The target is large ribosomal subunit protein bL21 from Protochlamydia amoebophila.

Target sequence: MYAIIKTGGKQYRVQEGDIIDVELLNTDPGAQVEFGEVLFAFDGAKTQIGKPGIPNFLVYGEVVGTVKGEKVTSLKYKPSHNQCRKWGHRQHYTRVKITGIGSKRKGKEGNHGS

Starting binder: SEKLKEELDDAYDKFYDDVEDLPELFMLIAGIFYEEIMRAGSGERGRALLKELMRVARIVPQFYPDINEEFLQNILEAIENN

The two are predicted to dock like this:
Amino acid sequence: MYAIIKTGGKQYRVQEGDIIDVELLNTDPGAQVEFGEVLFAFDGAKTQIGKPGIPNFLVYGEVVGTVKGEKVTSLKYKPSHNQCRKWGHRQHYTRVKITGIGSKRKGKEGNHGS
Amino acid sequence: SEKLKEELDDAYDKFYDDVEDLPELFMLIAGIFYEEIMRAGSGERGRALLKELMRVARIVPQFYPDINEEFLQNILEAIENN
Repeated sequence: MYAIIKTGGKQYRVQEGDIIDVELLNTDPGAQVEFGEVLFAFDGAKTQIGKPGIPNFLVYGEVVGTVKGEKVTSLKYKPSHNQCRKWGHRQHYTRVKITGIGSKRKGKEGNHGS
Repeated sequence: SEKLKEELDDAYDKFYDDVEDLPELFMLIAGIFYEEIMRAGSGERGRALLKELMRVARIVPQFYPDINEEFLQNILEAIENN
């Protein structure tokens, strides 16, 4: 299952078990987080496309910790996109492990299979 | 197959260079289908994945008018040749 989420002004392609670095969240390591702005989902066969978000659809994550952004030397070629360079400021990100992708009423803590 | 992968990589690189203002969302969607098509190869699943990508491209019309038809054709040719 793939999803594309938008958080902190950026978009991330995610699958269950992925680790992503998002704009800093004021949360502790181990905290549960939900990403409600899901722009696209694909289960290998069918797609769901949000405009701007898929209703009743969430991506769940667990905060791993806080990380610093790395500076990237600008070259004539960039593999994906140019690293944003702000004047004299180091970026901090929250590292999140994706733990679930699904409808809003599923994948919450109390939804355990027996 | 290595040949399908190479053709998809070439199409993706050309697309990236030619349409830098393509909405980030469509680039991510195309990347998802690129990965799945490369795993599936040129069989029924690969063709179904391409059909689904084309269907998604029609659903996102604001992004699609700027998409180079050459990119879609290169993906289709890569599937046919694999």

Every structure and effect described here comes from computational prediction, not measurement.

## Mutant 1

Is predicted binding better after Ile32Met/Pro61Ala/Pro65Ile, or not? Slightly better, and this mutant becomes the incumbent, the design on which the next is built.

In the binder's first helix, Ile32 rests against target Tyr2, Ile4, Arg13 and Phe40. The longer, flexible methionine keeps these partners and also reaches target Phe42. Positions 61 and 65 make no lasting target contact, though removing prolines may steady the second helix. No single replacement can take the credit.

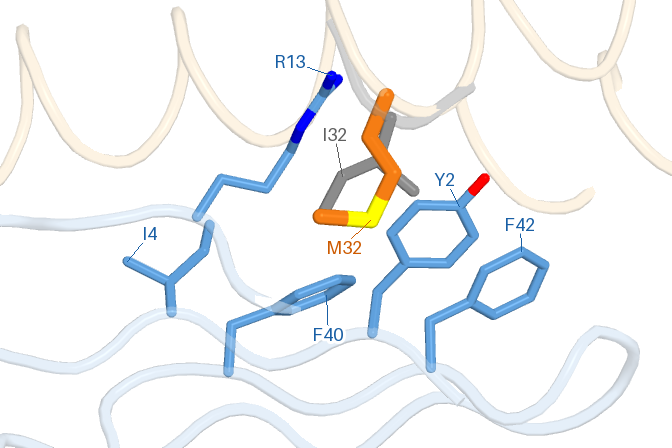
Ile32Met, with the old side chain in gray, the new one in orange, and target Tyr2, Ile4, Arg13, Phe40 and Phe42 in blue. In every panel, a dashed line is a polar contact in that particular model; only those that persist from model to model count as bonds in the text.

## Mutant 2

Which word fits the modelled binding of Val60Tyr, stronger or weaker? Stronger, so it takes over as the incumbent.

Val60, in the binder's second helix, only grazes target Ile49, whereas tyrosine settles against it. Covering that hydrophobic side chain may help, but contacts also shift elsewhere: binder Arg39 gains a hydrogen bond to target Tyr2, and binder Leu25 loses its backbone hydrogen bond to target Gln11.

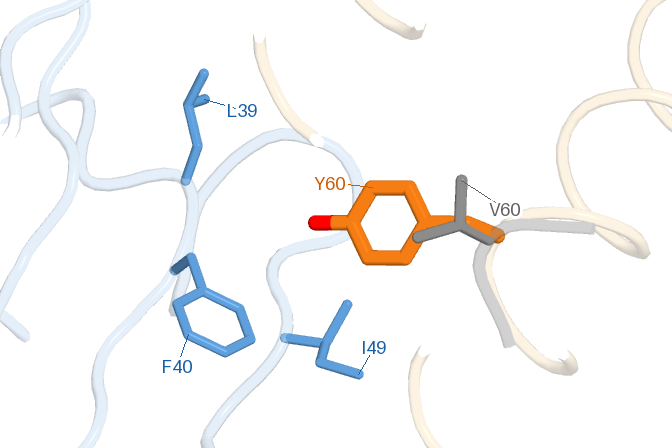
Val60Tyr beside target Leu39, Phe40 and Ile49.

## Mutant 3

If Phe33Met/Phe63Tyr were made, would you expect a stronger or weaker binder? Neither; the prediction is comparable, and the incumbent stays.

Methionine at binder position 33 lies against target Phe42 and Thr47 as phenylalanine does, suggesting that a ring is not essential there. Binder position 63 trades contact with target Ile49 and Lys51 for a hydrogen bond to the backbone of target Gly50.

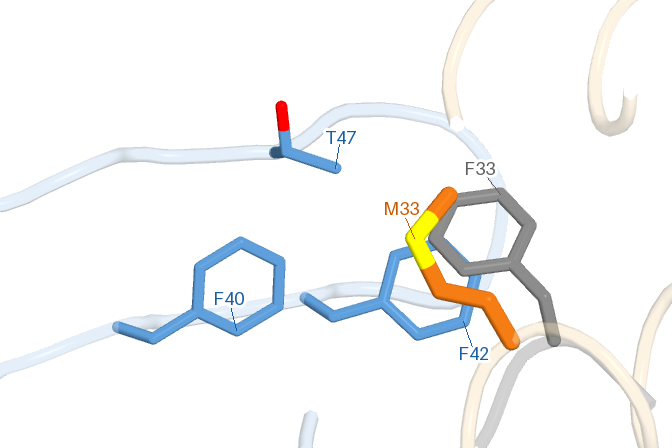
Phe33Met with target Phe40, Phe42 and Thr47.

## Mutant 4

Does Lys51Glu/Tyr60Val weaken binding? No, it is predicted to strengthen it, and both replacements carry forward.

Restoring valine loosens the contact with target Ile49, while binder Glu24 and Leu25 recover their contacts with target Gln11. The new incumbent differs from mutant 1 only by Lys51Glu, which points to that replacement as useful. Yet binder position 51 has no steady target contact with either side chain. A longer-range charge effect is possible, but the contacts leave the gain unexplained.

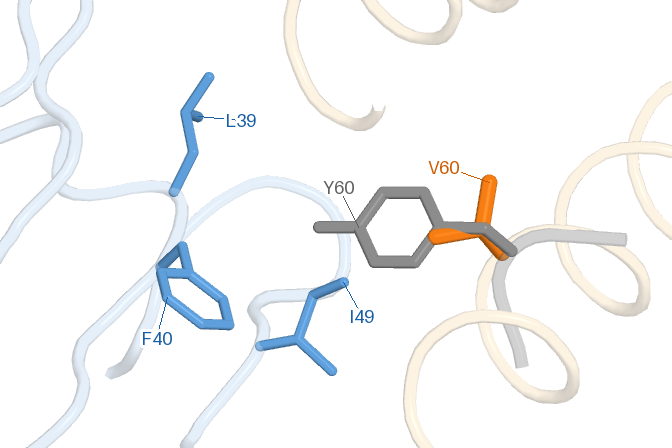
Tyr60Val beside target Leu39, Phe40 and Ile49.

## Mutant 5

Pro23Val/Ile75Val/Leu76Lys: keep or toss? Keep; computed binding improves, making this the incumbent.

None of these binder positions engages the target, before or after. Elsewhere, binder Glu36 comes to rest on target Phe42, and binder Asp21 sits less snugly against target Lys6. Proline cannot donate a backbone hydrogen bond, so removing it may regularize the first helix, but its effect cannot be separated from those of the two second-helix replacements.

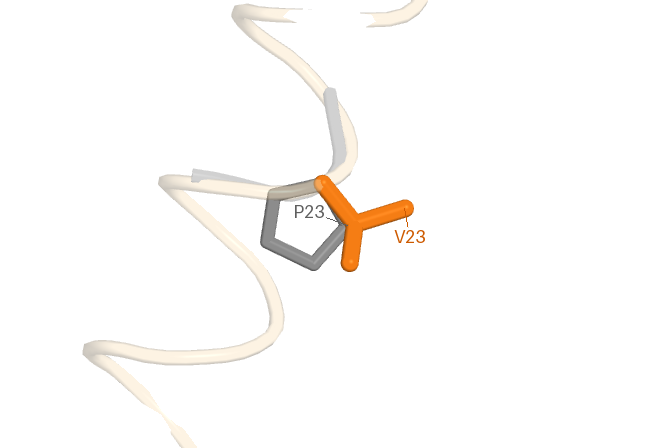
Pro23Val, with no target residue near enough to draw.

## Mutant 6

Is binding better after Glu35Asp/Arg39Met/Val60Met, or not? Not better; the prediction is about unchanged, and the incumbent remains.

The shorter aspartate at binder position 35 preserves the salt bridge to target Arg13. Binder Met39 gives up a marginal contact with target Tyr2, while binder Met60 meets target Ile49 more fully than valine does. Either these changes matter little or they offset one another.

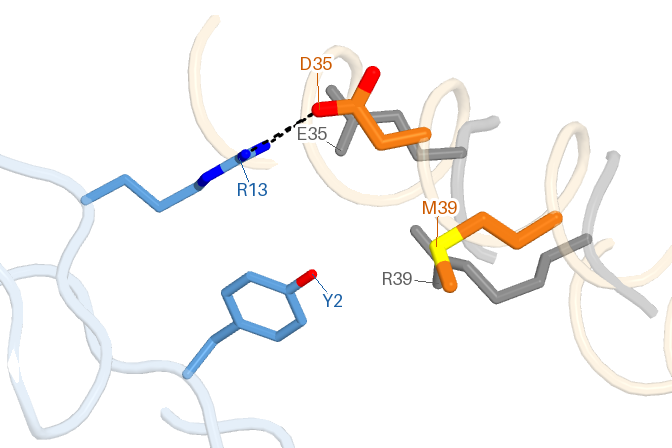
Glu35Asp and Arg39Met with target Tyr2 and Arg13.

## Mutant 7

Stronger or weaker: which describes the predicted binding of Asp21Trp/Glu52Thr? Weaker, so the pair is dropped.

Tryptophan at binder position 21 keeps the backbone hydrogen bond to target Gln11 and reaches target Leu39, but forfeits the salt bridge to target Lys6. Binder Glu52 hydrogen-bonds to both the backbone and side chain of target Thr47, which the shorter threonine merely brushes. Losing those bonds is a plausible cost, although neither replacement is tested alone.

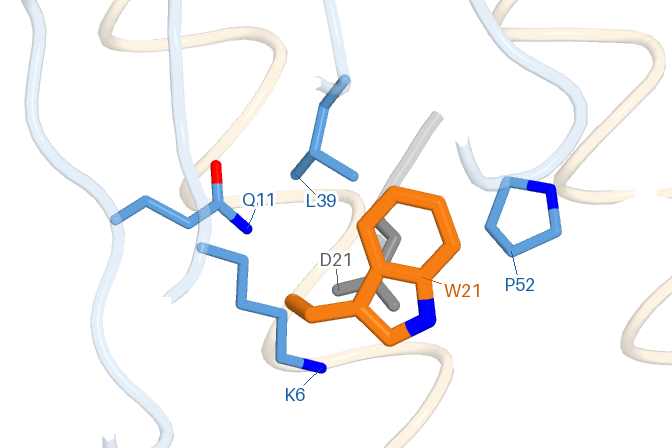
Asp21Trp among target Lys6, Gln11, Leu39 and Pro52.

## Mutant 8

Would you call the Glu24His mutant a stronger or weaker binder? Weaker, as modelled, and the incumbent holds.

Binder Glu24 leans on target Gln11. Histidine keeps that contact, adds a hydrogen bond to it and touches target Gln83, so the local contacts do not explain the decline. Farther away, binder Phe33 and Glu36 lose touch with target Thr47 and Phe42, respectively. A shift in the whole binder's seating may outweigh the local gains.

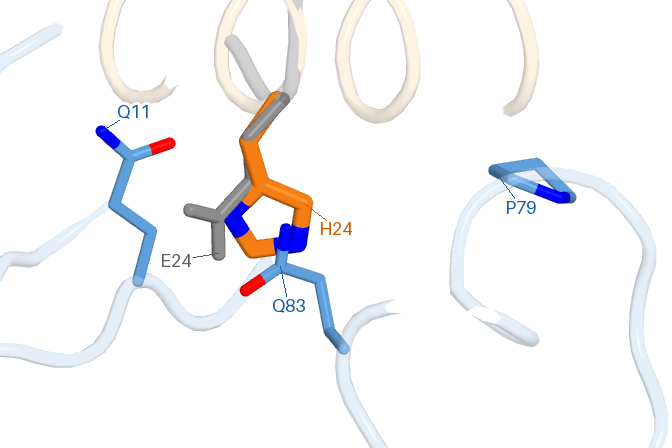
Glu24His with target Gln11, Pro79 and Gln83, the old binder overlaid on the new pose.

## Mutant 9

Does Met32Gln weaken predicted binding? Yes, it does, and methionine stays.

Glutamine is similar in size but polar. It remains against target Tyr2 and Arg13, even hydrogen-bonding to the arginine, but leaves target Phe40 and Phe42. Binder Glu35 also loses its salt bridge to target Arg13, and binder Glu36 its hydrogen bond to target Tyr2. This lone replacement suggests that the aromatic patch needs a hydrophobic partner at binder position 32.

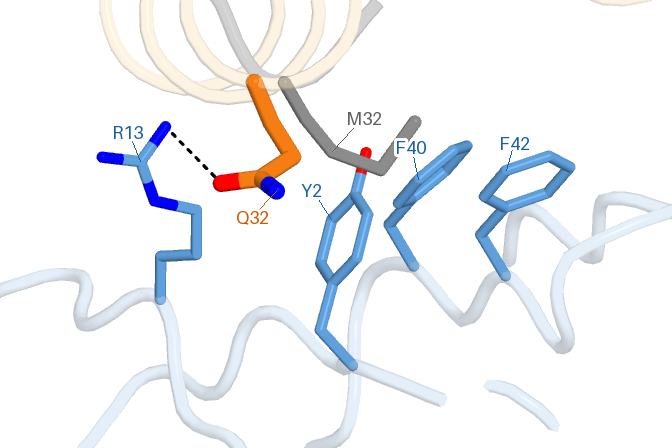
Met32Gln with target Tyr2, Arg13, Phe40 and Phe42.

## Mutant 10

Leu28Met/Met32Ile: keep or toss, as far as binding goes? Either would do; predicted binding is about level, so the incumbent is retained.

Binder Met28 takes over leucine's contacts with target Ile4 and Gln11, and binder Ile32 meets the same residues as methionine, including target Phe40 and Phe42. Both positions seem to accept another hydrophobic side chain of similar size.

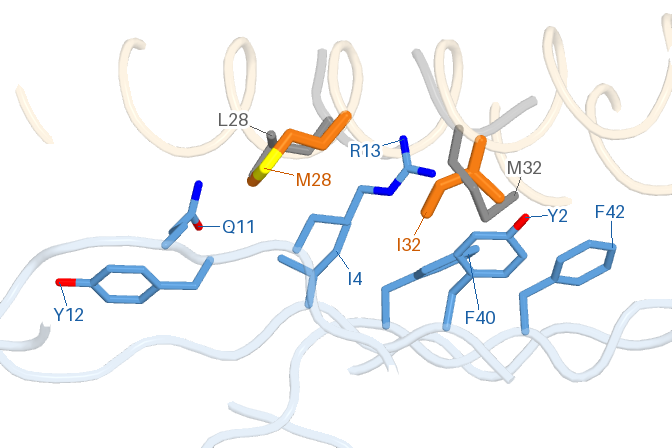
Met32Ile and Leu28Met with target Tyr2, Ile4, Gln11, Tyr12, Arg13, Phe40 and Phe42.

## Mutant 11

Is binding any better after Arg39Met? No; it is computed to be about the same, and the replacement is not adopted.

Binder Arg39 only skims target Tyr2, and methionine finds no steady partner, so the arginine appears to contribute little. The hydrogen bond from binder Glu36 to target Tyr2 also disappears without evident net cost, while binder Asp9 and Asp13 pick up contacts with target Ser80.

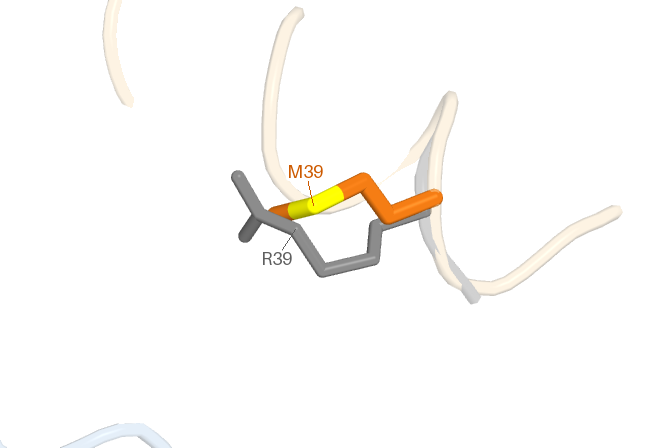
Arg39Met, with the old binder overlaid on the new pose and no target residue close enough to show.

## Mutant 12

Which word suits the expected binding of Met32Ile/Arg58Lys/Ile59Thr, stronger or weaker? Neither; it is about equal, and the incumbent continues.

Binder Ile32 again covers target Tyr2, Arg13 and Phe40, this time touching target Ile4 instead of Phe42. Binder position 58 has no steady target contact either way, and binder Thr59 preserves isoleucine's contact with target Ile49, perhaps because both side chains branch near the backbone.

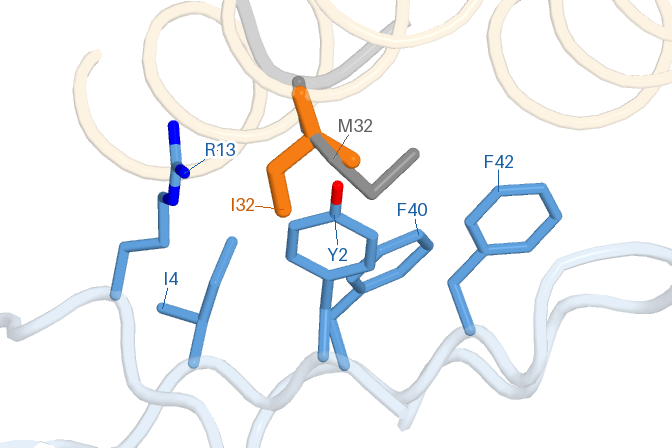
Met32Ile with target Tyr2, Ile4, Arg13, Phe40 and Phe42.

## Mutant 13

If Met32Gln/Phe63Glu were made, would the binder be stronger or weaker? Weaker, by prediction, so neither replacement is kept.

Binder Gln32 once more hydrogen-bonds to target Arg13 while abandoning target Phe40 and Phe42. Binder Phe63 lies across target Ile49, Gly50 and Lys51, whereas glutamate makes only glancing contact with the last two. Since Met32Gln is unfavorable alone, the share due to Phe63Glu is unclear.

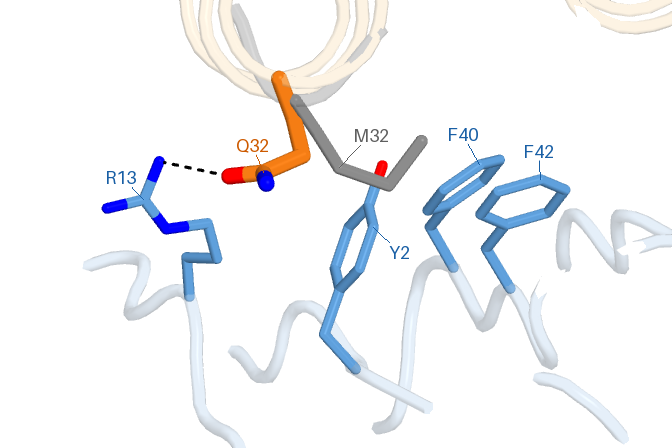
Met32Gln beside target Tyr2, Arg13, Phe40 and Phe42.

## Mutant 14

Does Glu35Tyr/Glu36Phe/Ile67Gln weaken binding? Yes, the predicted loss is large, and the incumbent stands.

In the incumbent, Glu35 pairs with target Arg13, Glu36 hydrogen-bonds to target Tyr2 and touches target Phe42, and Ile67 rests on target Lys51. The mutant cannot be placed reliably on the target, so its contacts are unknown. Exchanging neighboring acids for bulky rings may disrupt the fit, but Ile67Gln could also contribute.

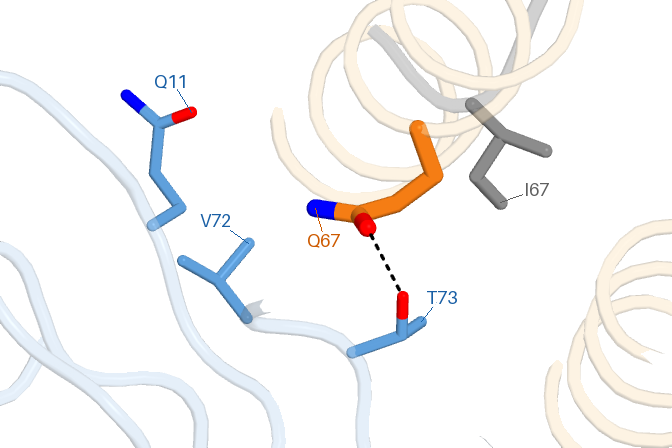
Ile67Gln with target Gln11, Val72 and Thr73, the old binder overlaid on the new pose.

## Mutant 15

Glu36Val/Ile67Gln: keep or toss? Toss; modelled binding is far worse.

Binder Val36 touches target Phe42 and Gly44 but loses target Tyr2, and binder Gln67 lets go of target Lys51. Several first-helix links to target Lys6 and Gln11 vanish too. Other mutants lose the Tyr2 hydrogen bond or the position 67 contact without evident harm, so a broader disturbance seems likelier than one missing interaction. Like mutant 14, this one changes positions 36 and 67 together, leaving the blame unresolved.

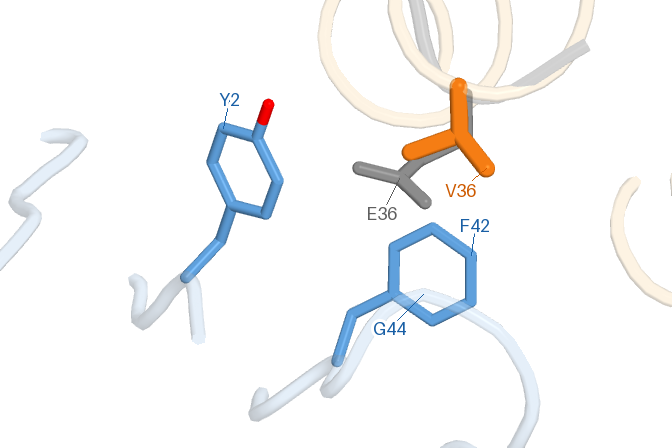
Glu36Val with target Tyr2, Phe42 and Gly44, the old binder overlaid on the new pose.

## Mutant 16

Is predicted binding better after Glu24Ser/Glu35Ile, or not? It is worse, and the incumbent keeps both glutamates.

The small serine at binder position 24 scarcely reaches target Gln11, and isoleucine at position 35 cannot form the salt bridge to target Arg13. The tolerance of aspartate in mutant 6 fits a need for negative charge at 35, though either replacement could account for this loss.

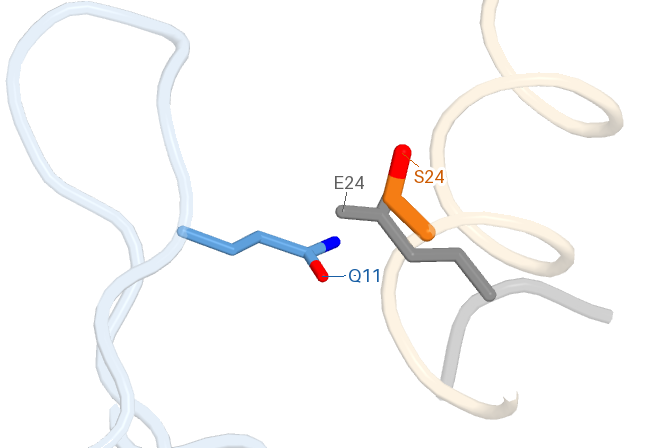
Glu24Ser next to target Gln11.

## Mutant 17

Stronger or weaker: which fits Asp21Gln? Neither; computed binding is about equal, so aspartate stays.

Glutamine loses the salt bridge to target Lys6 but keeps the backbone hydrogen bond to target Gln11. It also adds hydrogen bonds to that residue and to the backbone of target Gly9. The salt bridge therefore looks replaceable by other polar contacts.

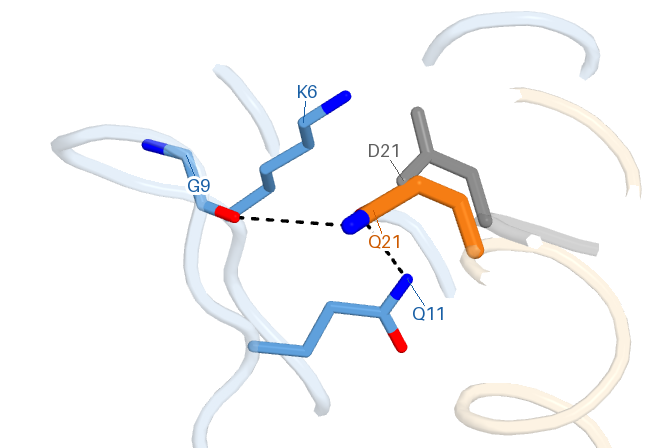
Asp21Gln with target Lys6, Gly9 and Gln11.

## What the target wants

The best design overall is mutant 5: SEKLKEELDDAYDKFYDDVEDLVELFMLIAGMFYEEIMRAGSGERGRALLEELMRVARIVAQFYIDINEEFLQNVKEAIENN

It carries Pro23Val/Ile32Met/Lys51Glu/Pro61Ala/Pro65Ile/Ile75Val/Leu76Lys and is predicted to bind far better than the starting design, with moderate confidence in the modelled interface.

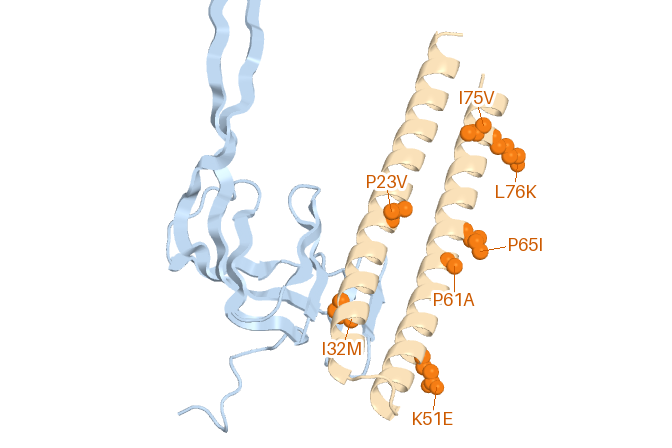
The final complex, with the target in pale blue, the binder in pale orange and side chains that differ from the start as orange spheres.

The predictions favor a hydrophobic face on two helices laid across the target's strands. Binder Leu25 and Leu28 cover target Ile4, while binder Ile29, Met32, Phe33, Leu49 and Val56 cover the patch formed by target Phe40 and Phe42. Binder Ile59, Phe63 and Ile67 extend the face along target Ile49 to Lys51. Position 32 accepts methionine or isoleucine, and extra bulk at 60 can help but is not required.

Around this face, they favor polar partners: an acid at binder position 35 for target Arg13, Glu36 for target Tyr2, Glu52 and Arg55 for target Thr47, and Glu24 with aspartate or glutamine at 21 for target Gln11. Positions without steady target contact also appear to matter, since the favored design has glutamate at 51 and fewer prolines in its helices.

The predictions argue against glutamine at binder position 32 and histidine at 24, despite the hydrogen bonds they add. With less certainty about individual causes, they also disfavor removing the acids at 35 or 52 and, most strongly, replacing Glu36 with a hydrophobic residue while making Ile67 polar.